# Nanobody substitutions at a helical surface of a Fic family protein

The site on this Fic family protein posed a mixed chemical problem. Its helices displayed aromatic and aliphatic side chains among several glutamates and a lysine, so a binder had to cover nonpolar surface while accommodating charges that are costly to remove from water. The binder was a 114-residue nanobody. All structures and effects on binding were computed, and none was measured.

Target sequence: MIIPSEEEIIFINKKLGYNTINIGNIEFLTSKLRSMRLGEDEKRNIAKVAGNLWFSLVSLHPFSDGNKRTATEVVRYFLELNNYRLEMPSNGIIYISLKIANGDITLNNLIDIIHSKLVKVK

Starting nanobody sequence: QVQLVESGGGLVQAEGSLRLSCLVSGDSFDFLLRGWYRQAPGKQREFVARITLSGIINYADSVRGRFTISKDNSKKTLYLQMGSLQPEDTAVYYCRLLYLREYWGQGTQVTVSS

The predicted pose of the binder on its target:
């Protein structure tokens, strides 16, 4: 499993026209992801990491602006690196990001939703 | 505007070598992914090799140990050194870049004769 680097997460945010305000939160997140205990199920493991990326980038506000948009682009990049894509329409992605920001979804529910929408890419 | 031009394809005998090049036009060579894909007749396009922005390199299992991906930032060029070529490596090889959207070259034909 390939995890996006801090540099790559910051690169995505900058290319979207935004700025980083807390590099420490990004470094903490990537360190946490690299140390996660994962099971035998690759698809479930991908969903766990994607969920943690999405949830944390929205909740921790590491960027001055565009945290929701940056989070979704980082998740898409992570899935690309690991030969997956998320089969979800844009309005569904926006809705989920708003639920994370409002505290209306748990991390475990987010992981389950992602898992149900993951498609392996050859 | 980004454009990709592949070169270096051709006809080669089995066990031979080729070096593919992908020249990137534009102001930058900083991409999230720089990579090679291939498509054999009647098959779907498949991943061959890539280099991430942070320098992580990945290969498809079918080419690991035989192919080497590299780059030259000053020349804005991505390379694929292909060794120990087999007839199964016959395909059109495509350069791919990922920024926030993907960019593809037109492809270069590699034909490996037995």
């Amino acid at each position: 499993m390939i995890i996006p680097s801090e540099e790559e997460i910051i690169f995505i945010n900058k290319k979207l026209g935004y700025n980083t305000i807390n590099i420490g939160n990004i470094e903490f997140l990537t360190s946490k992801l690299r140390s996660m205990r994962l099971g035998e199920d690759e698809k479930r493991n991908i969903a766990k990491v994607a969920g943690n990326l999405w949830f944390s980038l929205v909740s921790l506000h590491p960027f001055s602006d565009g945290n929701k948009r940056t989070a979704t682009e980082v998740v898409r990049y992570f899935l690309e690196l690991n030969n997956y894509r998320l089969e979800m329409p844009s309005n569904g992605i926006i809705y989920i990001s708003l639920k994370i920001a409002n505290g209306d979804i748990t991390l475990n529910n987010l992981i389950d939703i992602i898992h149900s929408k993951l498609v392996k890419v050859k | 505007q980004v454009q990709l031009v592949e070169s270096g394809g051709g006809l080669v005998q089995a066990e031979g070598s080729l070096r593919l090049s992908c020249l990137v036009s534009g102001d930058s060579f900083d991409f999230l992914l720089r990579g090679w894909y291939r498509q054999a007749p009647g098959k779907q396009r498949e991943f061959v090799a890539r280099i991430t922005l942070s320098g992580i390199i990945n290969y498809a299992d079918s080419v690991r140990g035989r192919f080497t991906i590299s780059k030259d930032n000053s020349k804005k060029t991505l390379y694929l050194q292909m060794g120990s070529l087999q007839p199964e490596d016959t395909a059109v090889y495509y350069c791919r870049l990922l920024y926030l959207r993907e960019y593809w070259g037109q492809g270069t034909q590699v034909t490996v004769s037995s």

Residues were numbered sequentially along each chain, without an antibody numbering scheme. In the starting model, the binder's CDR1 loop lay against target Glu8, Phe11, Ile12, Tyr77 and Glu80. CDR2 reached target Glu7, Glu8, Phe11 and Leu81, while CDR3 met target Phe11, Lys15, Leu16, Tyr77 and Glu80. Each mutant carried one substitution in the binder and was compared with the parent sequence, meaning the best design up to that point.

## 1. Leu53His

For the mutant carrying Leu53His, predicted association with the target was strongly disfavored relative to the parent sequence. Leu53, in CDR2, had rested against target Glu7, Glu8 and Phe11, whereas the histidine mutant could not be placed reliably on the target. A flat, polar imidazole was probably a poor replacement for an aliphatic group beside the phenyl ring. Leucine was retained.

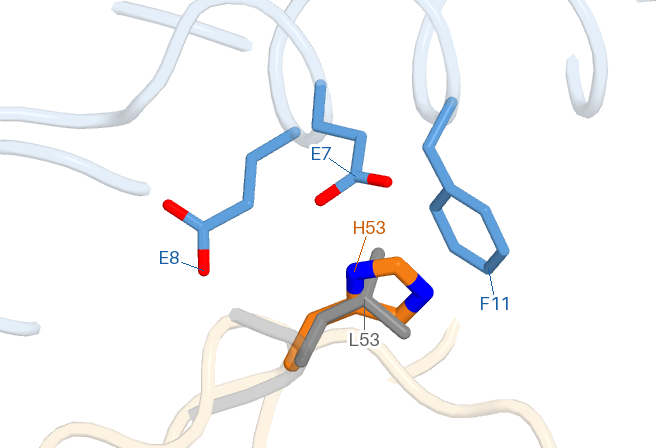
Leu53His is shown with target Glu7, Glu8 and Phe11, with the old side chain in gray, the new one in orange and target residues in blue. Here and below, any dashes link polar atoms that lie close in one sampled model; the text goes by what most predictions agree on, which may be fewer bonds.

## 2. Leu32Met

Incorporating Leu32Met was predicted to reduce affinity sharply. In CDR1, Leu32 had nestled among target Glu8, Phe11, Ile12 and Tyr77, with its backbone hydrogen-bonded to that tyrosine. The mutant gave no dependable binding geometry. Methionine is also hydrophobic but is unbranched and more flexible, which suggested that nonpolar character alone was insufficient here. The substitution was dropped.

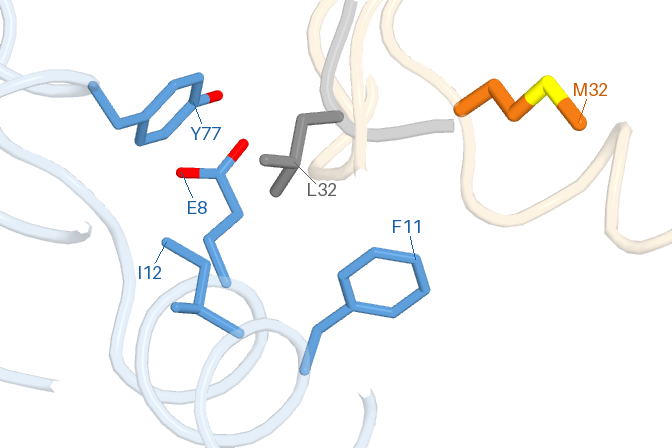
Leu32Met is shown with target Glu8, Phe11, Ile12 and Tyr77, with the mutant laid onto the earlier design's pose.

## 3. Asn58Asp

With Asn58Asp, affinity for the target was expected to increase. This CDR2 position only grazed target Ile2, both as asparagine and as aspartate. The substitution added a negative charge with almost no change in size, and the contacts did not explain the gain. The mutant became the parent sequence.

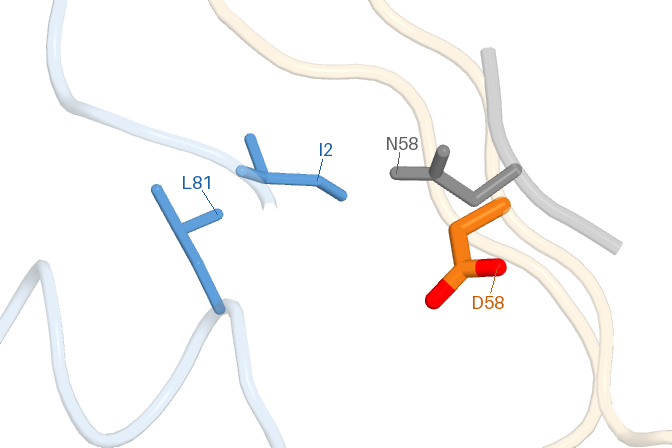
Asn58Asp is shown with target Ile2 and Leu81.

## 4. Ile56Tyr

Ile56Tyr registered as a predicted gain in affinity. Both the old and new CDR2 side chains leaned on target Ile2, in a loop near the amino terminus. The broad ring of tyrosine may have covered that aliphatic residue more fully, although it acquired no new partner. Tyr56 was carried forward together with Asp58.

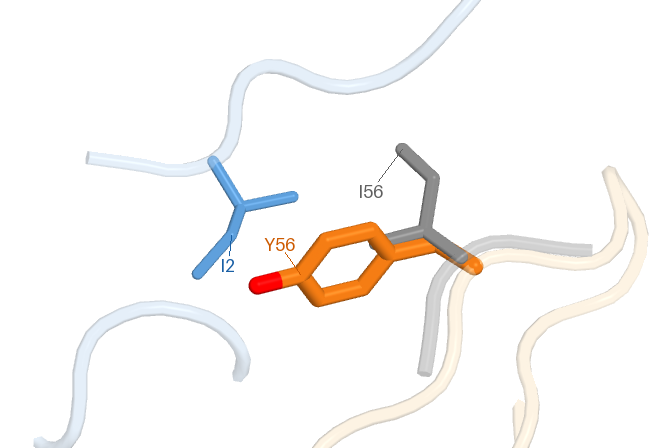
Ile56Tyr is shown beside target Ile2.

## 5. Phe31Trp

Phe31Trp left the nanobody a weaker binder in the prediction. Phe31, in CDR1, had made only glancing contact with target Phe11, and tryptophan did no more. The larger ring thus brought no evident benefit, but the contacts did not reveal why it was a liability. Phenylalanine stayed.

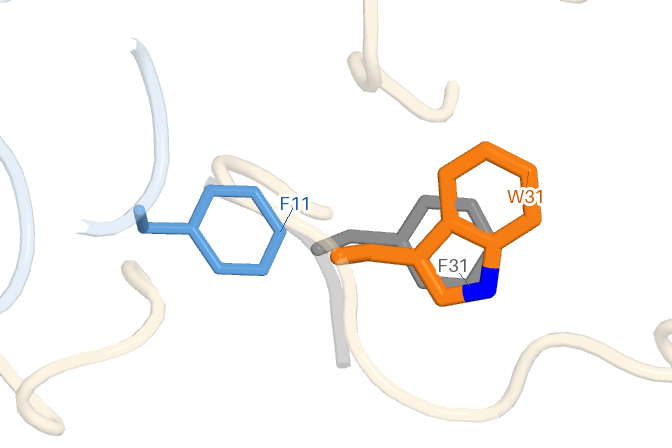
Phe31Trp is shown beside target Phe11.

## 6. Tyr99Phe

For the mutant carrying Tyr99Phe, computed association was about on par with that of the parent sequence. Tyr99, in CDR3, had lain against target Phe11 and Lys15 and formed a hydrogen bond to the lysine. Phenylalanine, which lacks the hydroxyl, kept both packing contacts and lost the bond. That neutral hydrogen bond apparently contributed little, perhaps because water could replace it. The parent sequence kept tyrosine.

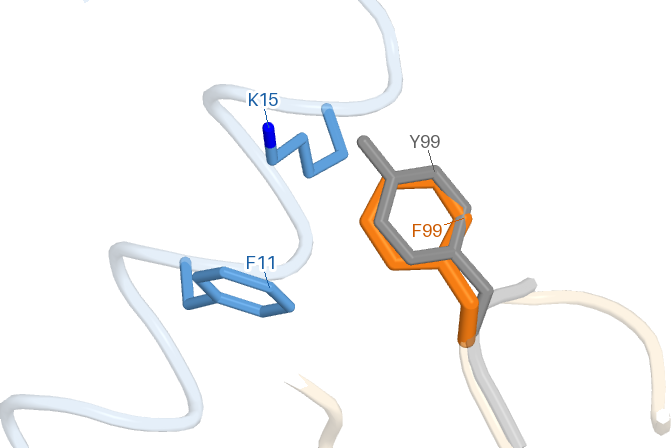
Tyr99Phe is shown with target Phe11 and Lys15.

## 7. Asp30Thr

Incorporating Asp30Thr reduced the modelled affinity. Either residue at this CDR1 position touched target Phe11, and the differences appeared elsewhere. Binder Leu98 gained contact with target Tyr77, but binder Leu33 lost contact with target Glu80. Binder Ser54 also lost a hydrogen bond that it made to target Glu8 in the parent sequence. These changes suggested an unfavorable shift in how the nanobody was seated, and Asp30 was retained.

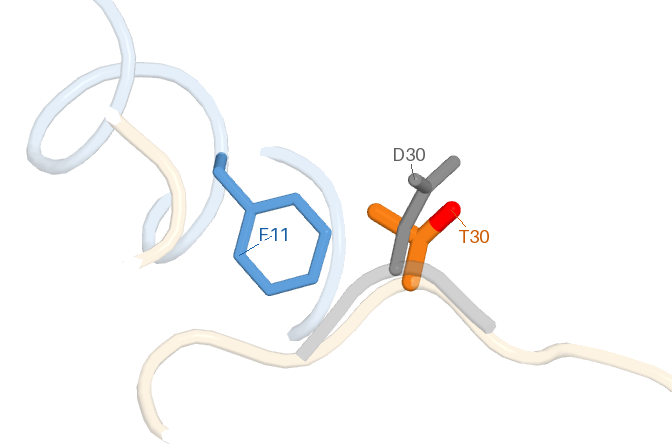
Asp30Thr is shown beside target Phe11.

## 8. Leu32Ile

With Leu32Ile, affinity for the target was expected to decrease. Isoleucine preserved the contacts with target Glu8, Phe11, Ile12 and Tyr77, including the backbone hydrogen bond, and binder Tyr37 even gained a hydrogen bond to target Glu80. The contacts alone therefore did not account for the loss. Moving the branch point next to the backbone may have worsened the fit against the same partners. The mutant was set aside.

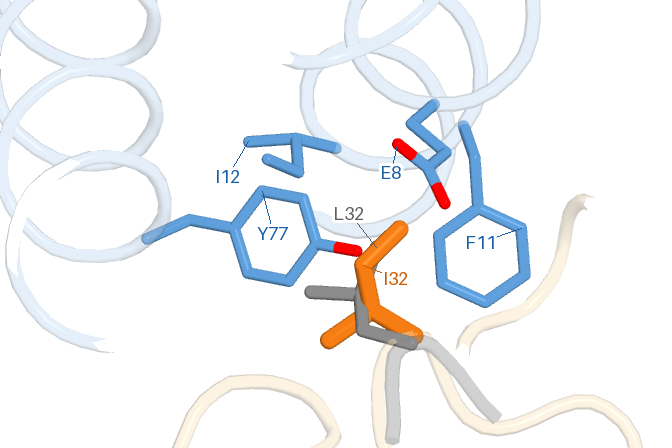
Leu32Ile is shown among target Glu8, Phe11, Ile12 and Tyr77.

## 9. Ser54Asp

The prediction for Ser54Asp pointed to a loss of affinity. In the parent sequence, this CDR2 serine hydrogen-bonded to target Glu8 through both its backbone and its side chain. Aspartate still touched that glutamate but exchanged those bonds for one to target Ser5, and it placed a negative charge near target Glu7 and Glu8. Binder Leu32 also lost its contact with target Glu8. The missing bonds and the repulsion plausibly both contributed, and serine was kept.

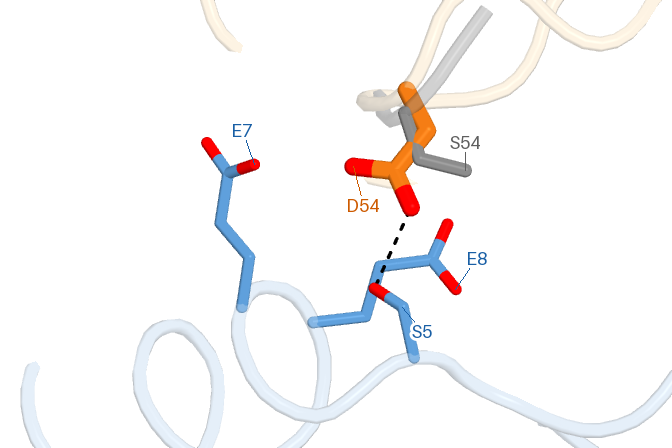
Ser54Asp is shown with target Ser5, Glu7 and Glu8.

## 10. Leu32Phe

Leu32Phe made the nanobody a much weaker predicted binder. Leucine had fitted against target Glu8, Phe11, Ile12 and Tyr77, but no trustworthy arrangement of the complex emerged with phenylalanine. Although aromatic neighbors can favor another ring, this space was probably unable to accept a larger, rigid side chain. The parent sequence was unchanged.

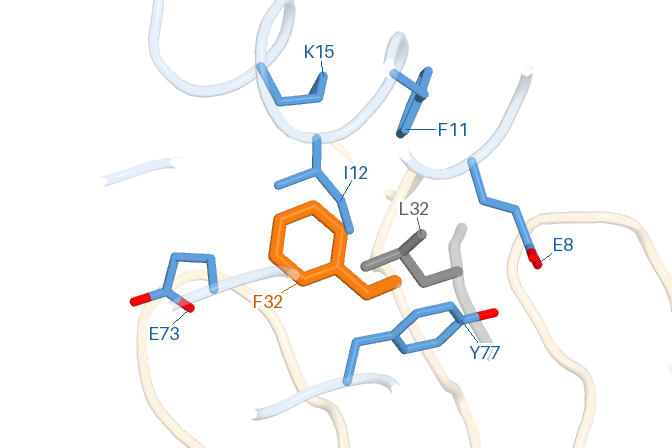
Leu32Phe is shown with target Glu8, Phe11, Ile12, Lys15, Glu73 and Tyr77.

## 11. Leu32Ala

For the mutant carrying Leu32Ala, modelled association was far less favorable than for the parent sequence. Its position on the target was uncertain, so no new contacts could be assigned. A methyl group presumably could not span the surface between target Phe11, Ile12 and Tyr77 that leucine had covered. Removing bulk thus appeared to be poorly tolerated, just as adding it had been, and alanine was not adopted.

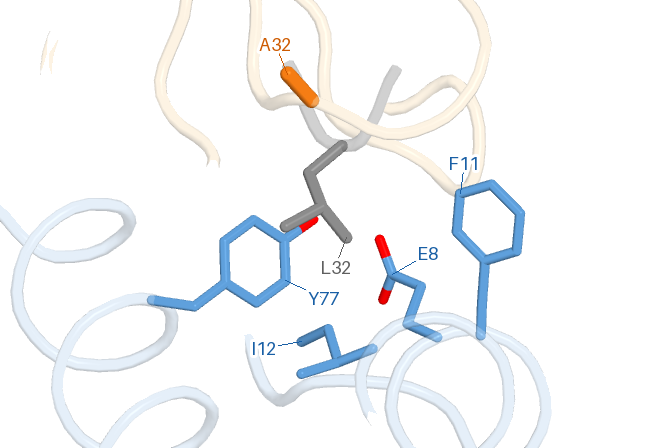
Leu32Ala is shown among target Glu8, Phe11, Ile12 and Tyr77.

## 12. Leu32Tyr

Incorporating Leu32Tyr was predicted to reduce affinity greatly. The contacts of leucine with target Glu8, Phe11, Ile12 and Tyr77 again gave way to a poorly defined complex. Tyrosine likely shared the steric difficulty of phenylalanine, and its hydroxyl would have needed a partner in largely nonpolar surroundings. Leu32 remained in place.

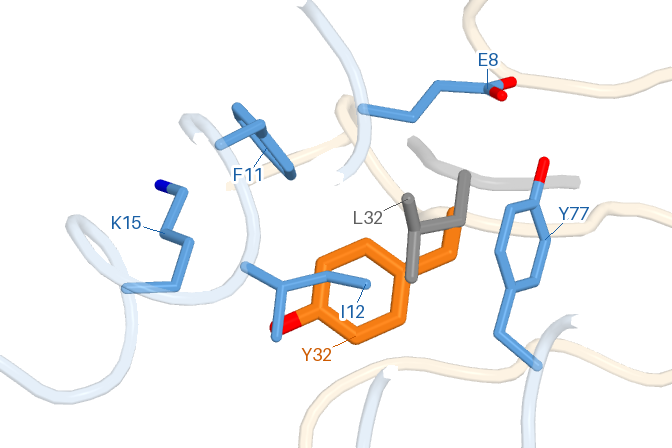
Leu32Tyr is shown with target Glu8, Phe11, Ile12, Lys15 and Tyr77.

## 13. Leu53Thr

With Leu53Thr, affinity was expected to fall steeply. Leucine had reached target Glu7, Glu8 and Phe11, whereas the threonine mutant had no convincing docked structure. Threonine is shorter, more polar and branched closer to the backbone. Taken with the histidine result, this suggested that the position needed a nonpolar side chain with the reach of leucine, which was retained.

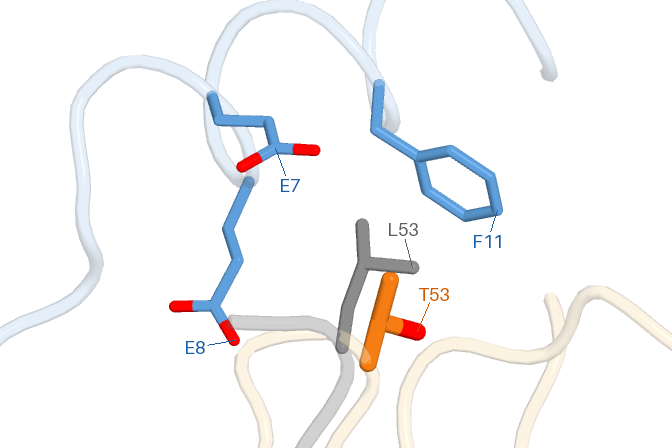
Leu53Thr is shown with target Glu7, Glu8 and Phe11.

## 14. Leu100Val

Leu100Val registered as roughly neutral for predicted affinity. At this CDR3 position, valine maintained the contacts that leucine had made with target Lys15 and Leu16. A smaller aliphatic group seemed sufficient here, in contrast to the sensitivity of binder position 32. With no advantage to carry forward, the parent sequence kept Leu100.

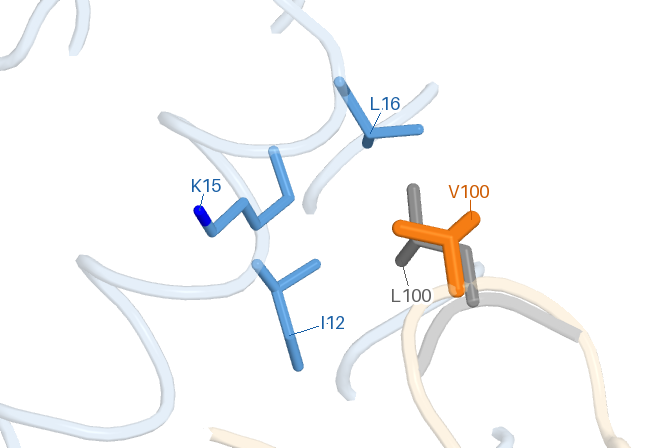
Leu100Val is shown with target Ile12, Lys15 and Leu16.

## 15. Ser54His

Ser54His left the nanobody a far weaker binder by computation. Histidine lay against target Ser5 and Glu8 and formed a hydrogen bond to target Glu7, but the serine's hydrogen bonds to target Glu8 were gone. The bulkier ring may have prevented the close approach that those bonds required, and its new contacts evidently did not compensate. The substitution was discarded.

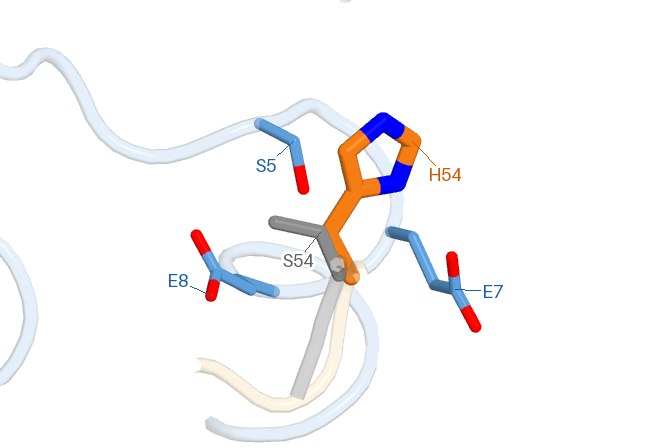
Ser54His is shown with target Ser5, Glu7 and Glu8.

## 16. Ser54Lys

For the mutant carrying Ser54Lys, predicted association was heavily disfavored relative to the parent sequence. Lysine touched target Ser5 and formed a salt bridge with target Glu7, while the hydrogen bonds to target Glu8 were again lost. Aspartate, histidine and lysine had all forfeited those bonds and all fared worse despite their different charges. The small size and bonding geometry of serine therefore seemed to matter more than charge complementarity, and Ser54 stayed.

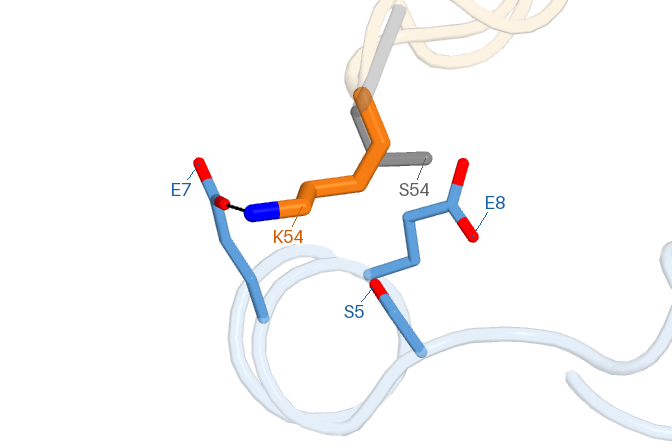
Ser54Lys is shown with target Ser5, Glu7 and Glu8.

## 17. Leu33Pro

Incorporating Leu33Pro caused a large drop in computed affinity. Leu33, in CDR1, had sat against target Tyr77 and Glu80, and the mutant could not be oriented on the target with any certainty. Proline restricts the backbone and lacks an amide hydrogen, so it may have displaced the adjacent binder Leu32 as well as removing the packing at position 33. The parent sequence was kept.

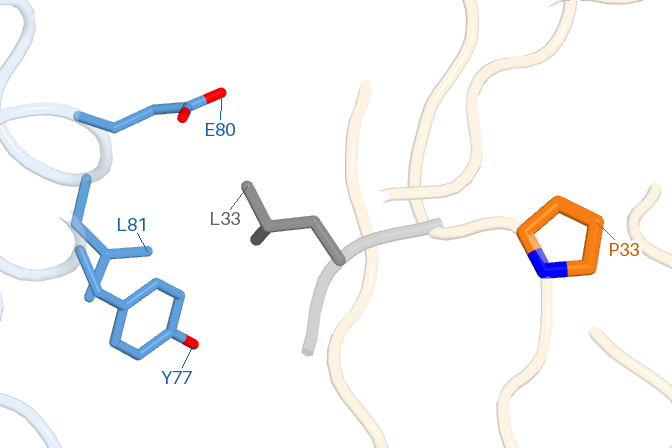
Leu33Pro is shown with target Tyr77, Glu80 and Leu81, with the mutant laid onto the earlier design's pose.

## 18. Tyr99Asp

With Tyr99Asp, affinity for the target was expected to rise. Aspartate stayed in contact with target Phe11 and Lys15 and replaced the hydrogen bond to the lysine with a salt bridge. Binder Leu100 additionally gained contact with target Glu73. Since removing the tyrosine hydroxyl had made little difference, the gain plausibly came from charge pairing, perhaps helped by the new neighboring contact. Asp99 joined Tyr56 and Asp58 in the parent sequence.

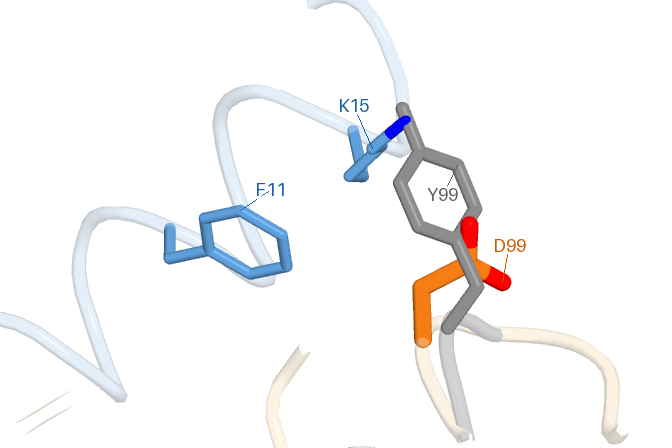
Tyr99Asp is shown with target Phe11 and Lys15.

## The resulting design

The best design overall combined Ile56Tyr, Asn58Asp and Tyr99Asp. It was predicted to bind far better than the starting nanobody, and its interface was modelled with confidence.

Final nanobody sequence: QVQLVESGGGLVQAEGSLRLSCLVSGDSFDFLLRGWYRQAPGKQREFVARITLSGYIDYADSVRGRFTISKDNSKKTLYLQMGSLQPEDTAVYYCRLLDLREYWGQGTQVTVSS

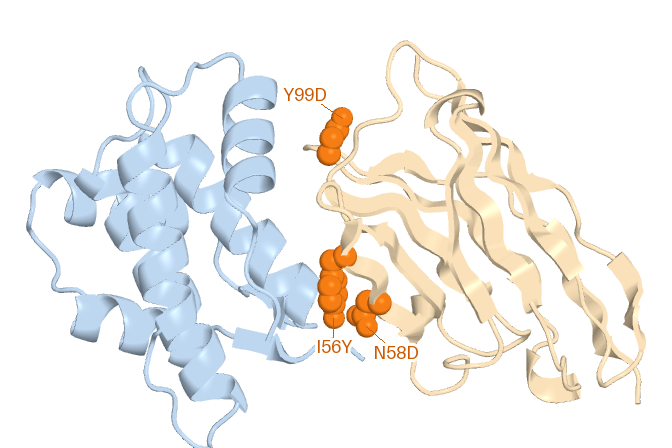
The whole final complex is shown with the target in pale blue, the binder in pale orange and the side chains that differ from the start as orange spheres.

## What the predictions favored at this site

The predictions favored a closely fitted aliphatic center, with binder Leu32 against target Phe11, Ile12 and Tyr77, and binder Leu53 against target Glu7, Glu8 and Phe11. Leucine outperformed every alternative tried at these positions, including its isomer at position 32. Binder Leu33 extended this surface to target Tyr77 and Glu80, although it was compared only with proline.

Around that center, the favored design supplied specific polar partners. Binder Ser54 hydrogen-bonded to target Glu8, and a carboxylate at binder position 99 paired with target Lys15. The final model also had hydrogen bonds from binder Thr52 to target Glu8 and from binder Arg50 to the backbone of target Leu81, plus a salt bridge from binder Arg96 to target Glu80, though none of these three positions was varied. Near target Ile2, tyrosine was preferred at binder position 56 and aspartate at 58, the latter for unclear reasons. Binder position 100 accepted either leucine or valine.

The predictions argued most strongly against aromatic, very small or unbranched side chains at binder position 32, polar ones at 53, proline at 33 and bulky ones at 54, even when a salt bridge resulted. Less severe losses also made Ile32, Asp54, Thr30 and Trp31 choices to avoid in the binder.